Scientist: The target is a DUF1659 domain-containing protein from Clostridium: MAVNKVLTNCSLTIEVQKGVDKQGDPVFKKKTFSNLNPDITDEAAYEIGNAFKNILDGETRSTFLNNTNKLMRA

The starting design is an antibody Fv: VH: QVQLQQSGAELVKPGASVKLSCKASGYTLEDYAMNWVRQRPEQGLEWIGWINAEQGLKQYNEKFKGKATLTTDTSSSTAYMQLSRLTSEDSAVYFCARSPLGQPFDYWGQGTLVTVSA VL: DIVMTQSPATLSVTPGDRVSLSCRASQSVSALLHWYQQKSHESPRLLIKYVKTLDSGIPSRFSGSGSGSDFTLSINSVEPEDVGVYYCQNSNLLGATFGAGTKLELK

Computed backbone of the complex, before any changes:
Amino acid sequence: MAVNKVLTNCSLTIEVQKGVDKQGDPVFKKKTFSNLNPDITDEAAYEIGNAFKNILDGETRSTFLNNTNKLMRA
Amino acid sequence: QVQLQQSGAELVKPGASVKLSCKASGYTLEDYAMNWVRQRPEQGLEWIGWINAEQGLKQYNEKFKGKATLTTDTSSSTAYMQLSRLTSEDSAVYFCARSPLGQPFDYWGQGTLVTVSA
Amino acid sequence: DIVMTQSPATLSVTPGDRVSLSCRASQSVSALLHWYQQKSHESPRLLIKYVKTLDSGIPSRFSGSGSGSDFTLSINSVEPEDVGVYYCQNSNLLGATFGAGTKLELK
């Protein structure tokens, strides 16, 4: 029996500035949007991440796409 | 199984307000956005806005700002839309529809008919 | 402000026909383009997501294609139950915009 991989969970994490440290360097925290459609494309996920900064308070930087895959025999 | 059960038809007078409900079952309401969509007679679909309780976020179509107010009650798994200062232009079927935030609408309620008549 | 333009407004077909429905966005929407079917007196149903991915349970005679701002929904062999209105949609965190719809009807 072949082993199949099924994408079962997808989430998007954005780094958002929440202030500065004592040296004046930006401090970032992660904000995660869960339950993205597992069929989302990389391009669509990136565009969703870009829109996110328009509704969050603070400067943003990295955007991460997190995938969870279930392994199972066919 | 995911289901969205909407409140029954409303017959109201111009100038009144109405509060429509959308009860979610088969999933945790706050984990997804709830969208609202208007369909006037013989017309297409107009997106009104979404609300997401987990993120504490809302977005409205500019056309509906001041007209629609979106809320949720997580203890009853129900989303609400209040429509205010109703006119005959507001007579329509109103749908609720679930989505992952910013994603396609994967489940729809059956719609609620609102009729605004003098 | 994104405008979604669908054509034709109405399409009259015979069962077995291959048909194509057009959707054009006023600016690029990348892969954030989805299709819905609405049969008479029913709620809309998600048909195709992210341009070309069929939603679960959708018959394989449906397909989507396109990129950027020009998209097509195809039905490779129309069946009587496909009668209804087809809407394209762009959706992201900032909102959603539907096209005006293409009505598919039998001759």

I'll number its heavy chain (HC) and light chain (LC) sequentially. Where does it sit?

Colleague: Across a hydrophobic patch formed by the target's strand residue Phe33 and helical Ile48, Ala51, Phe52 and Ile55, beside a loop carrying Asn35, Asn37 and Asp39. All structures and binding outcomes here are computed, not measured.

Scientist: Does HC Asp31→Tyr + LC Leu32→Ile + LC Leu93→Phe make the association less stable?

Colleague: Yes, it is predicted to. Originally, HC Asp31's backbone hydrogen-bonds to target Asn35, LC Leu32 meets target Ala44 and Ile48, and LC Leu93 lies in the hydrophobic patch. The mutant has no reliable placement, so the cause is unclear.

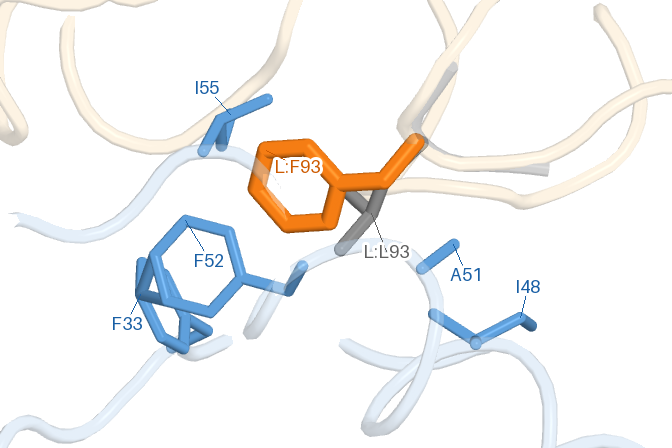
LC Leu93→Phe near target Phe33, Ile48 and Phe52, with the old side chain gray, the new one orange and target residues blue. Here and below, any dashes link polar atoms that lie close in one sampled model; a bond that most other predictions lack is treated as absent in the text.

Scientist: Does HC Trp50→Val improve or worsen binding?

Colleague: Neither; it looks neutral in the prediction. The tryptophan rests against target Ile55, which the smaller valine no longer steadily reaches. That contact seems dispensable here. The starting design remains the incumbent, our best so far.

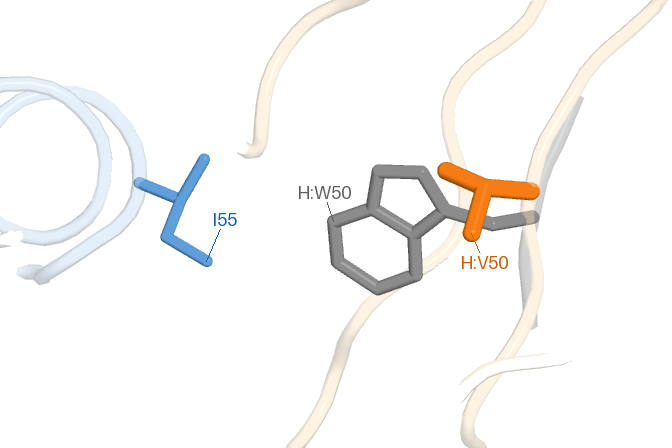
HC Trp50→Val beside target Ile55.

Scientist: If HC Tyr32→Phe + HC Gly102→Phe + LC Tyr50→Val were built, would it beat the incumbent?

Colleague: Probably not; it is predicted to fall short. HC Tyr32 touches target Asn35, HC Gly102 grazes target Ile48, and LC Tyr50 covers target Asn37, Asp39, Ile40 and Ala44. Crowding at the glycine or losing that cover could hurt, but the mutant's position is too uncertain to tell.

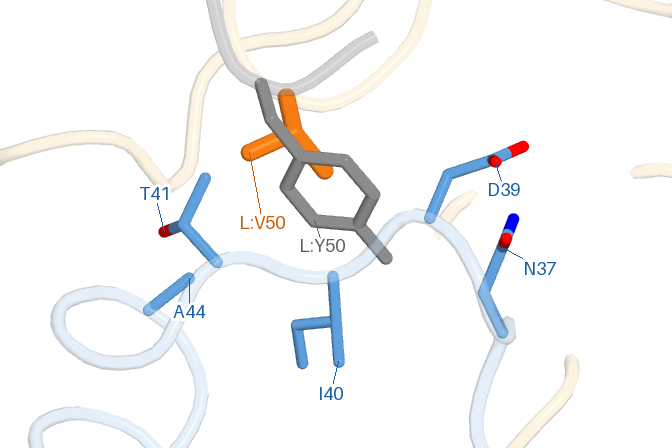
LC Tyr50→Val near target Asn37, Asp39, Ile40 and Ala44.

Scientist: Does LC Lys49→His weaken the association?

Colleague: No, predicted stability is about the same. This framework lysine forms a salt bridge with target Asp39. Histidine instead hydrogen-bonds to target Asn37 and Asp39, apparently an even trade. The incumbent stays.

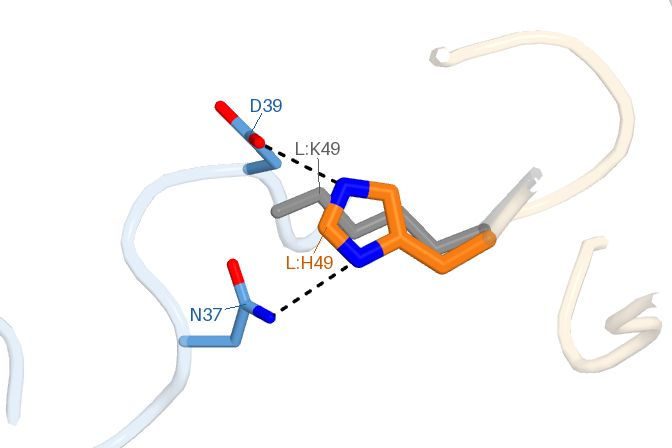
LC Lys49→His beside target Asn37 and Asp39.

Scientist: Does HC Gln103→Tyr help or hurt?

Colleague: It hurts predicted binding. The glutamine, in CDR-H3, brushes target Asn37, Ile40 and Ile48. A rigid ring may not fit there, though the mutant yields no dependable structure to check.

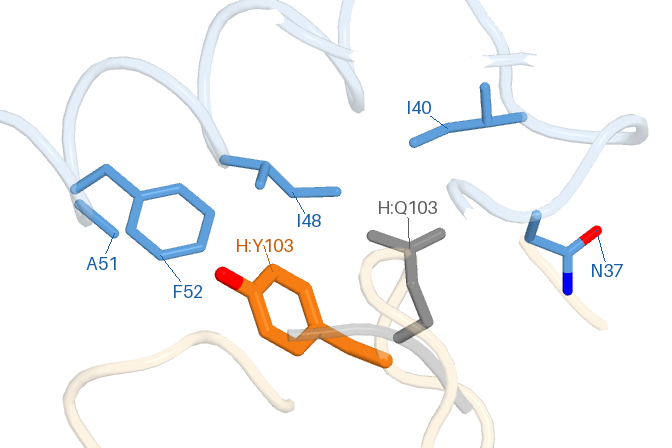
HC Gln103→Tyr near target Asn37, Ile40 and Ile48.

Scientist: Would HC Asp31→Ser + HC Gly102→Asn + LC Tyr50→Trp outdo the incumbent?

Colleague: Probably not; it is expected to bind worse. This enlarges both the HC glycine near target Ile48 and the LC ring against the target's Asn37 loop, while shortening the HC residue beside target Asn35. With the docking unresolved, I can't single out a mutation.

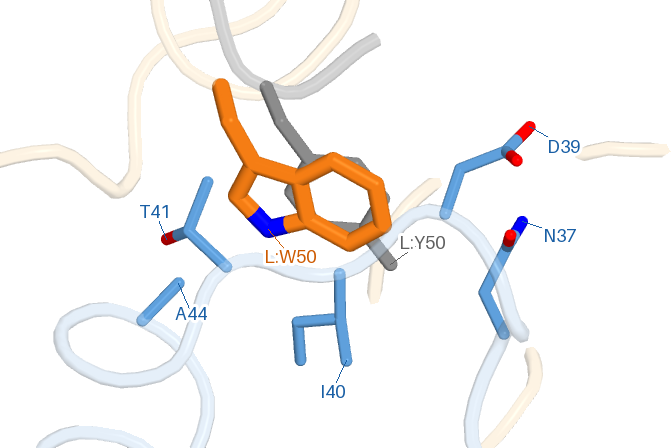
LC Tyr50→Trp near target Asn37, Asp39 and Ile40.

Scientist: Does LC Tyr50→Trp + LC Leu93→Tyr + LC Leu94→Ala destabilize the complex?

Colleague: Yes, in the prediction. Besides enlarging the ring again, it puts a hydroxyl-bearing aromatic at the target's hydrophobic patch and trims the leucine touching target Ala51. No trustworthy arrangement emerges. Every mutant replacing LC Tyr50 has lost, but always with other mutations aboard.

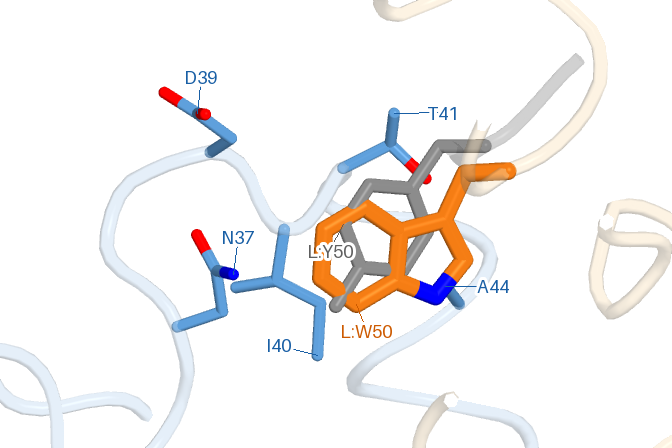
LC Tyr50→Trp beside target Asn37, Ile40 and Ala44.

Scientist: Is HC Gln55→Trp better or worse for binding?

Colleague: Neither, as modelled. This CDR-H2 glutamine hydrogen-bonds to target Lys31 and the backbone of target Thr32. Tryptophan gives up those bonds but still lies against target Lys31 and Phe33, where its broad face may compensate. The incumbent is unchanged.

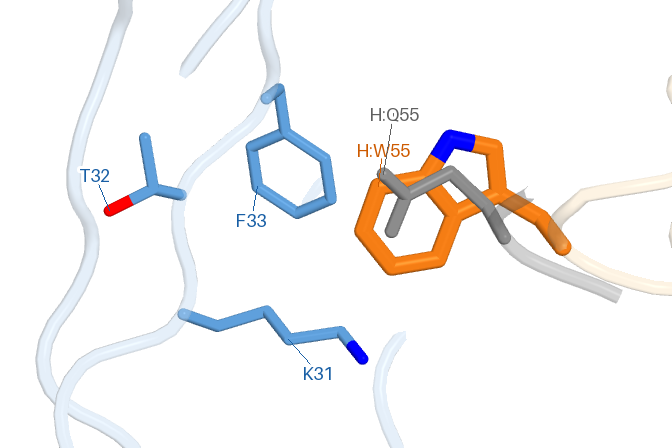
HC Gln55→Trp beside target Lys31, Thr32 and Phe33.

Scientist: Assuming LC Asn92→His were built, would it beat the incumbent?

Colleague: Most likely, yes; it is predicted to bind better and becomes the incumbent. The asparagine, in CDR-L3, only skims target Ile48, and histidine makes no consistent contact, so the gain may be indirect. LC Ala31, Leu32 and Leu94 now reach target Ala44, Glu47 and Phe52 respectively, although other contacts lapse.

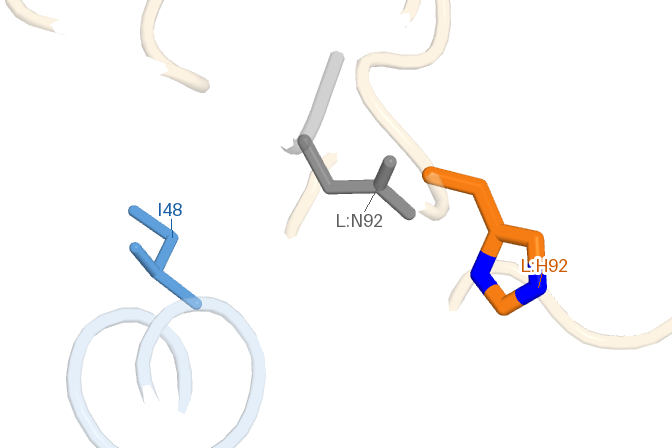
LC Asn92→His near target Ile48.

Scientist: Does HC Asn52→Tyr + HC Pro104→Glu + LC Thr53→Lys make the association less stable?

Colleague: No, it is predicted to become far more stable, and all three carry forward. HC Tyr52 meets target Phe33 and Phe52, where asparagine had no lasting contact. LC Lys53 adds a salt bridge to target Asp39, which threonine merely touched. HC Glu104 just reaches target Asn37, unlike the proline. The binder also repositions, and HC Tyr32 gains a hydrogen bond to target Asn35. Aromatic packing and charge pairing are plausible reasons, but neither is isolated.

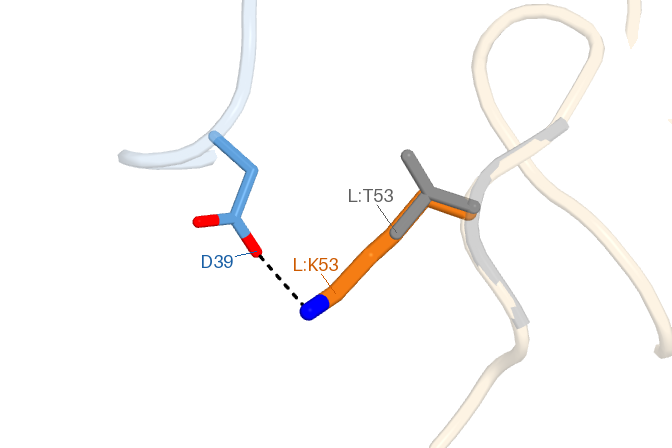
LC Thr53→Lys beside target Asp39, with the old binder laid onto the new pose.

Scientist: Does LC Leu32→Gln improve or worsen binding?

Colleague: It worsens predicted binding. This CDR-L1 leucine lies against target Glu47 and Ile48; glutamine keeps only Ile48. A polar amide probably covers that stretch of helix less well.

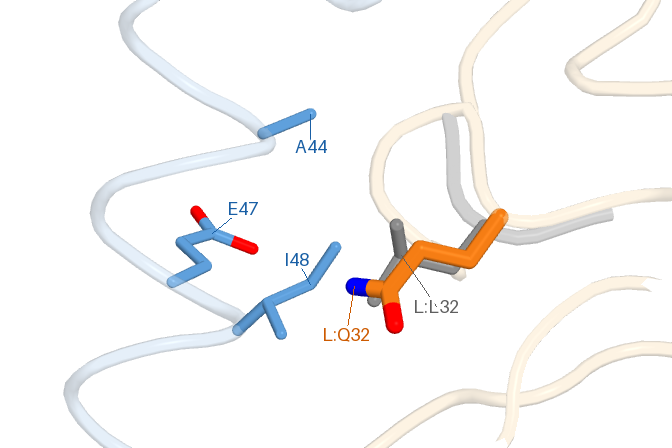
LC Leu32→Gln near target Glu47 and Ile48.

Scientist: Would HC Pro100→Arg beat the incumbent?

Colleague: Probably not; its predicted binding is weaker. Proline touches target Asn35. Arginine hydrogen-bonds there and extends to target Leu36 and Asn37, but the binder moves, and HC Trp50 and Gln55 lose target Ile55 and Phe33 respectively. The extra loop contacts seem to cost packing elsewhere.

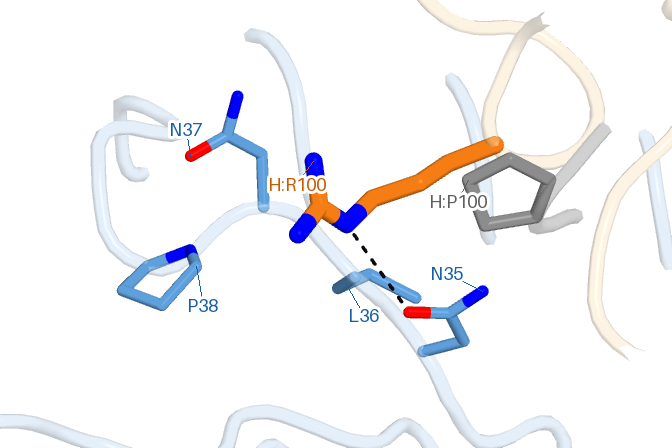
HC Pro100→Arg near target Asn35, Leu36 and Asn37.

Scientist: Does HC Tyr32→Arg loosen the association?

Colleague: Yes, greatly, according to the prediction. Both side chains touch and hydrogen-bond to target Asn35, so that contact doesn't explain it. Elsewhere, HC Trp50, Leu57 and Gln59 lose contacts at target Ile55 and Leu56. Perhaps the CDR-H1 ring helps seat the heavy chain.

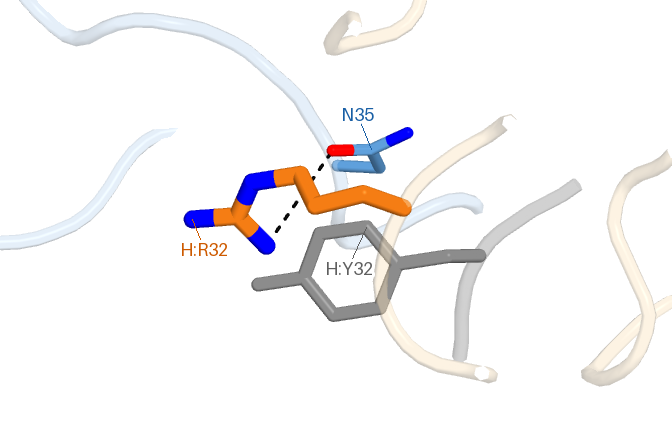
HC Tyr32→Arg beside target Asn35.

Scientist: Does HC Gln55→Phe help or hurt?

Colleague: It hurts predicted binding badly. Glutamine now contacts target Lys31 and Phe33, while phenylalanine keeps only Phe33. The earlier, neutral tryptophan retained both, so reaching Lys31 may matter, though that was a different incumbent.

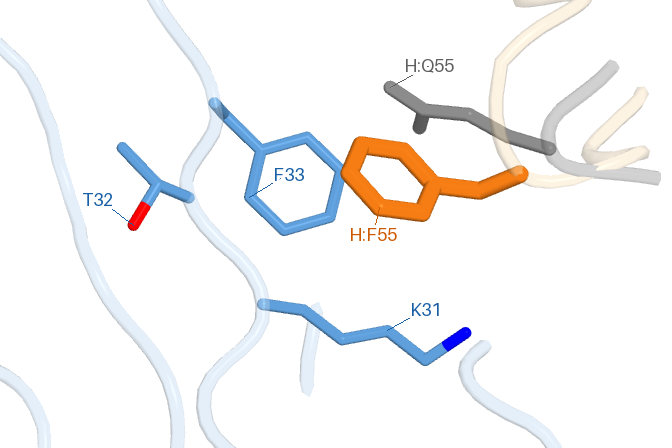
HC Gln55→Phe near target Lys31 and Phe33.

Scientist: If HC Tyr32→Phe were built alone, would it come out ahead?

Colleague: Probably not; they are predicted to be even, so tyrosine stays. Removing the hydroxyl loses the hydrogen bond to target Asn35 but preserves the packing. Together with the arginine result, this suggests the ring matters more than the bond.

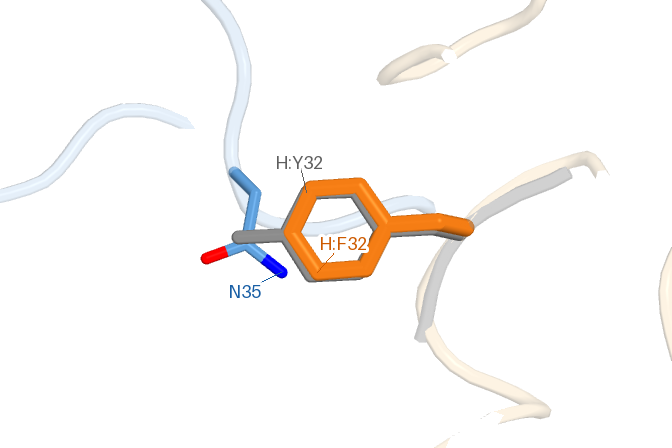
HC Tyr32→Phe beside target Asn35.

Scientist: Does HC Asp31→Glu + HC Leu101→Arg + LC Leu94→Met make the complex less stable?

Colleague: Yes, much less, as computed. HC Leu101 nestles among target Leu12, Phe33, Leu36, Ile48 and Phe52, while LC Leu94 covers target Ala51, Phe52 and Ile55. HC Asp31 is peripheral. I suspect the cost of burying arginine's charge, but the mutations come together and give no credible docked structure.

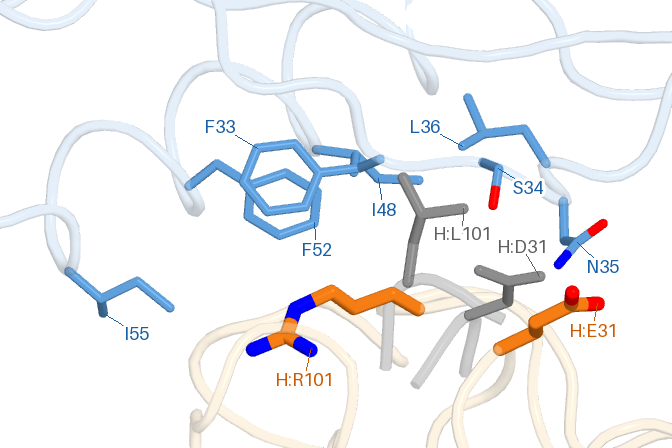
HC Leu101→Arg and HC Asp31→Glu near target Phe33, Asn35, Leu36 and Phe52.

Scientist: Does HC Pro100→Gln improve or worsen binding?

Colleague: It sharply worsens predicted binding. Glutamine trades proline's contact with target Asn35 for one with target Leu36 and a hydrogen bond to target Ser34's backbone. HC Gln55 and Leu57 lose target Phe33. As with arginine, a flexible replacement may unsettle a loop that proline holds in shape.

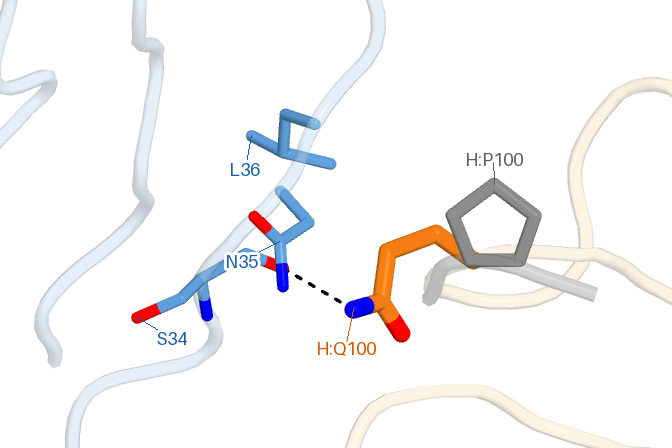
HC Pro100→Gln near target Ser34, Asn35 and Leu36.

Scientist: Would HC Asp31→Gly + LC Ser30→Arg + LC Leu32→Phe beat the incumbent?

Colleague: Probably not; the prediction has them level. LC Arg30 replaces serine's hydrogen bond to target Glu47 with a salt bridge, LC Phe32 adds target Ala44 to leucine's contacts, and HC Gly31's backbone bonds to target Asn35. LC Lys49 loses target Asn37. The additions bring no net gain, so the incumbent stands.

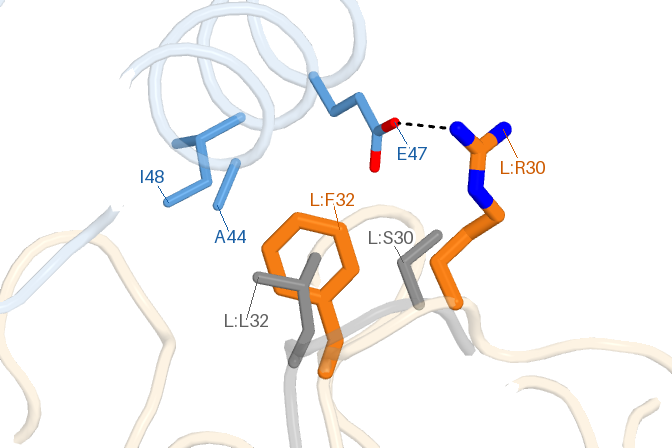
LC Leu32→Phe and LC Ser30→Arg near target Ala44, Glu47 and Ile48.

Scientist: Which design is best overall?

Colleague: The one carrying LC Asn92→His + HC Asn52→Tyr + HC Pro104→Glu + LC Thr53→Lys: VH: QVQLQQSGAELVKPGASVKLSCKASGYTLEDYAMNWVRQRPEQGLEWIGWIYAEQGLKQYNEKFKGKATLTTDTSSSTAYMQLSRLTSEDSAVYFCARSPLGQEFDYWGQGTLVTVSA VL: DIVMTQSPATLSVTPGDRVSLSCRASQSVSALLHWYQQKSHESPRLLIKYVKKLDSGIPSRFSGSGSGSDFTLSINSVEPEDVGVYYCQNSHLLGATFGAGTKLELK

It is predicted to bind far better than the start, with moderate confidence in the interface. In this complex, LC His92 does hydrogen-bond to target Glu47.

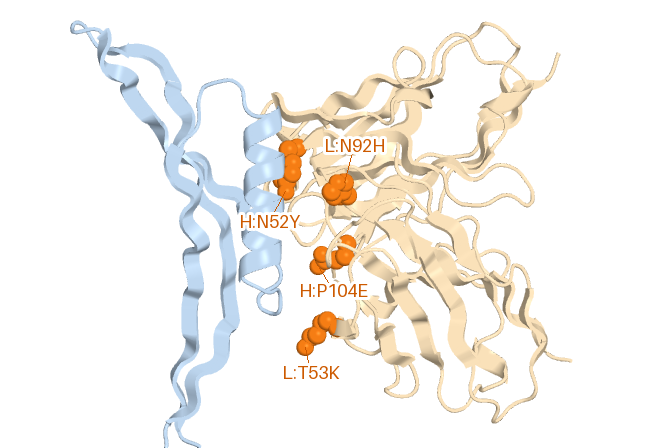
The whole final complex, with the target pale blue, the binder pale orange and side chains differing from the start as orange spheres.

Scientist: So what does this target want from a binder?

Colleague: The predictions favor hydrophobic side chains over target Phe33, Ile48, Phe52 and Ile55, supplied by HC Tyr52, Leu57 and Leu101 and LC Leu32 and Leu94. Around them, they favor a ring at HC 32 and proline at HC 100 against target Asn35, and a side chain at HC 55 that reaches target Lys31. The best design also offers LC Lys53 to target Asp39, hydrogen-bonding LC Ser30 and His92 to target Glu47, and LC Tyr50 to target Asn37 and Ile40.

They argue against glutamine at LC 32, long polar replacements for HC Pro100, arginine at HC 32, phenylalanine at HC 55 and, on the earlier design, tyrosine at HC 103. Less certainly, they discourage charge at HC 101. Added polar contacts don't appear to repay disturbed hydrophobic packing.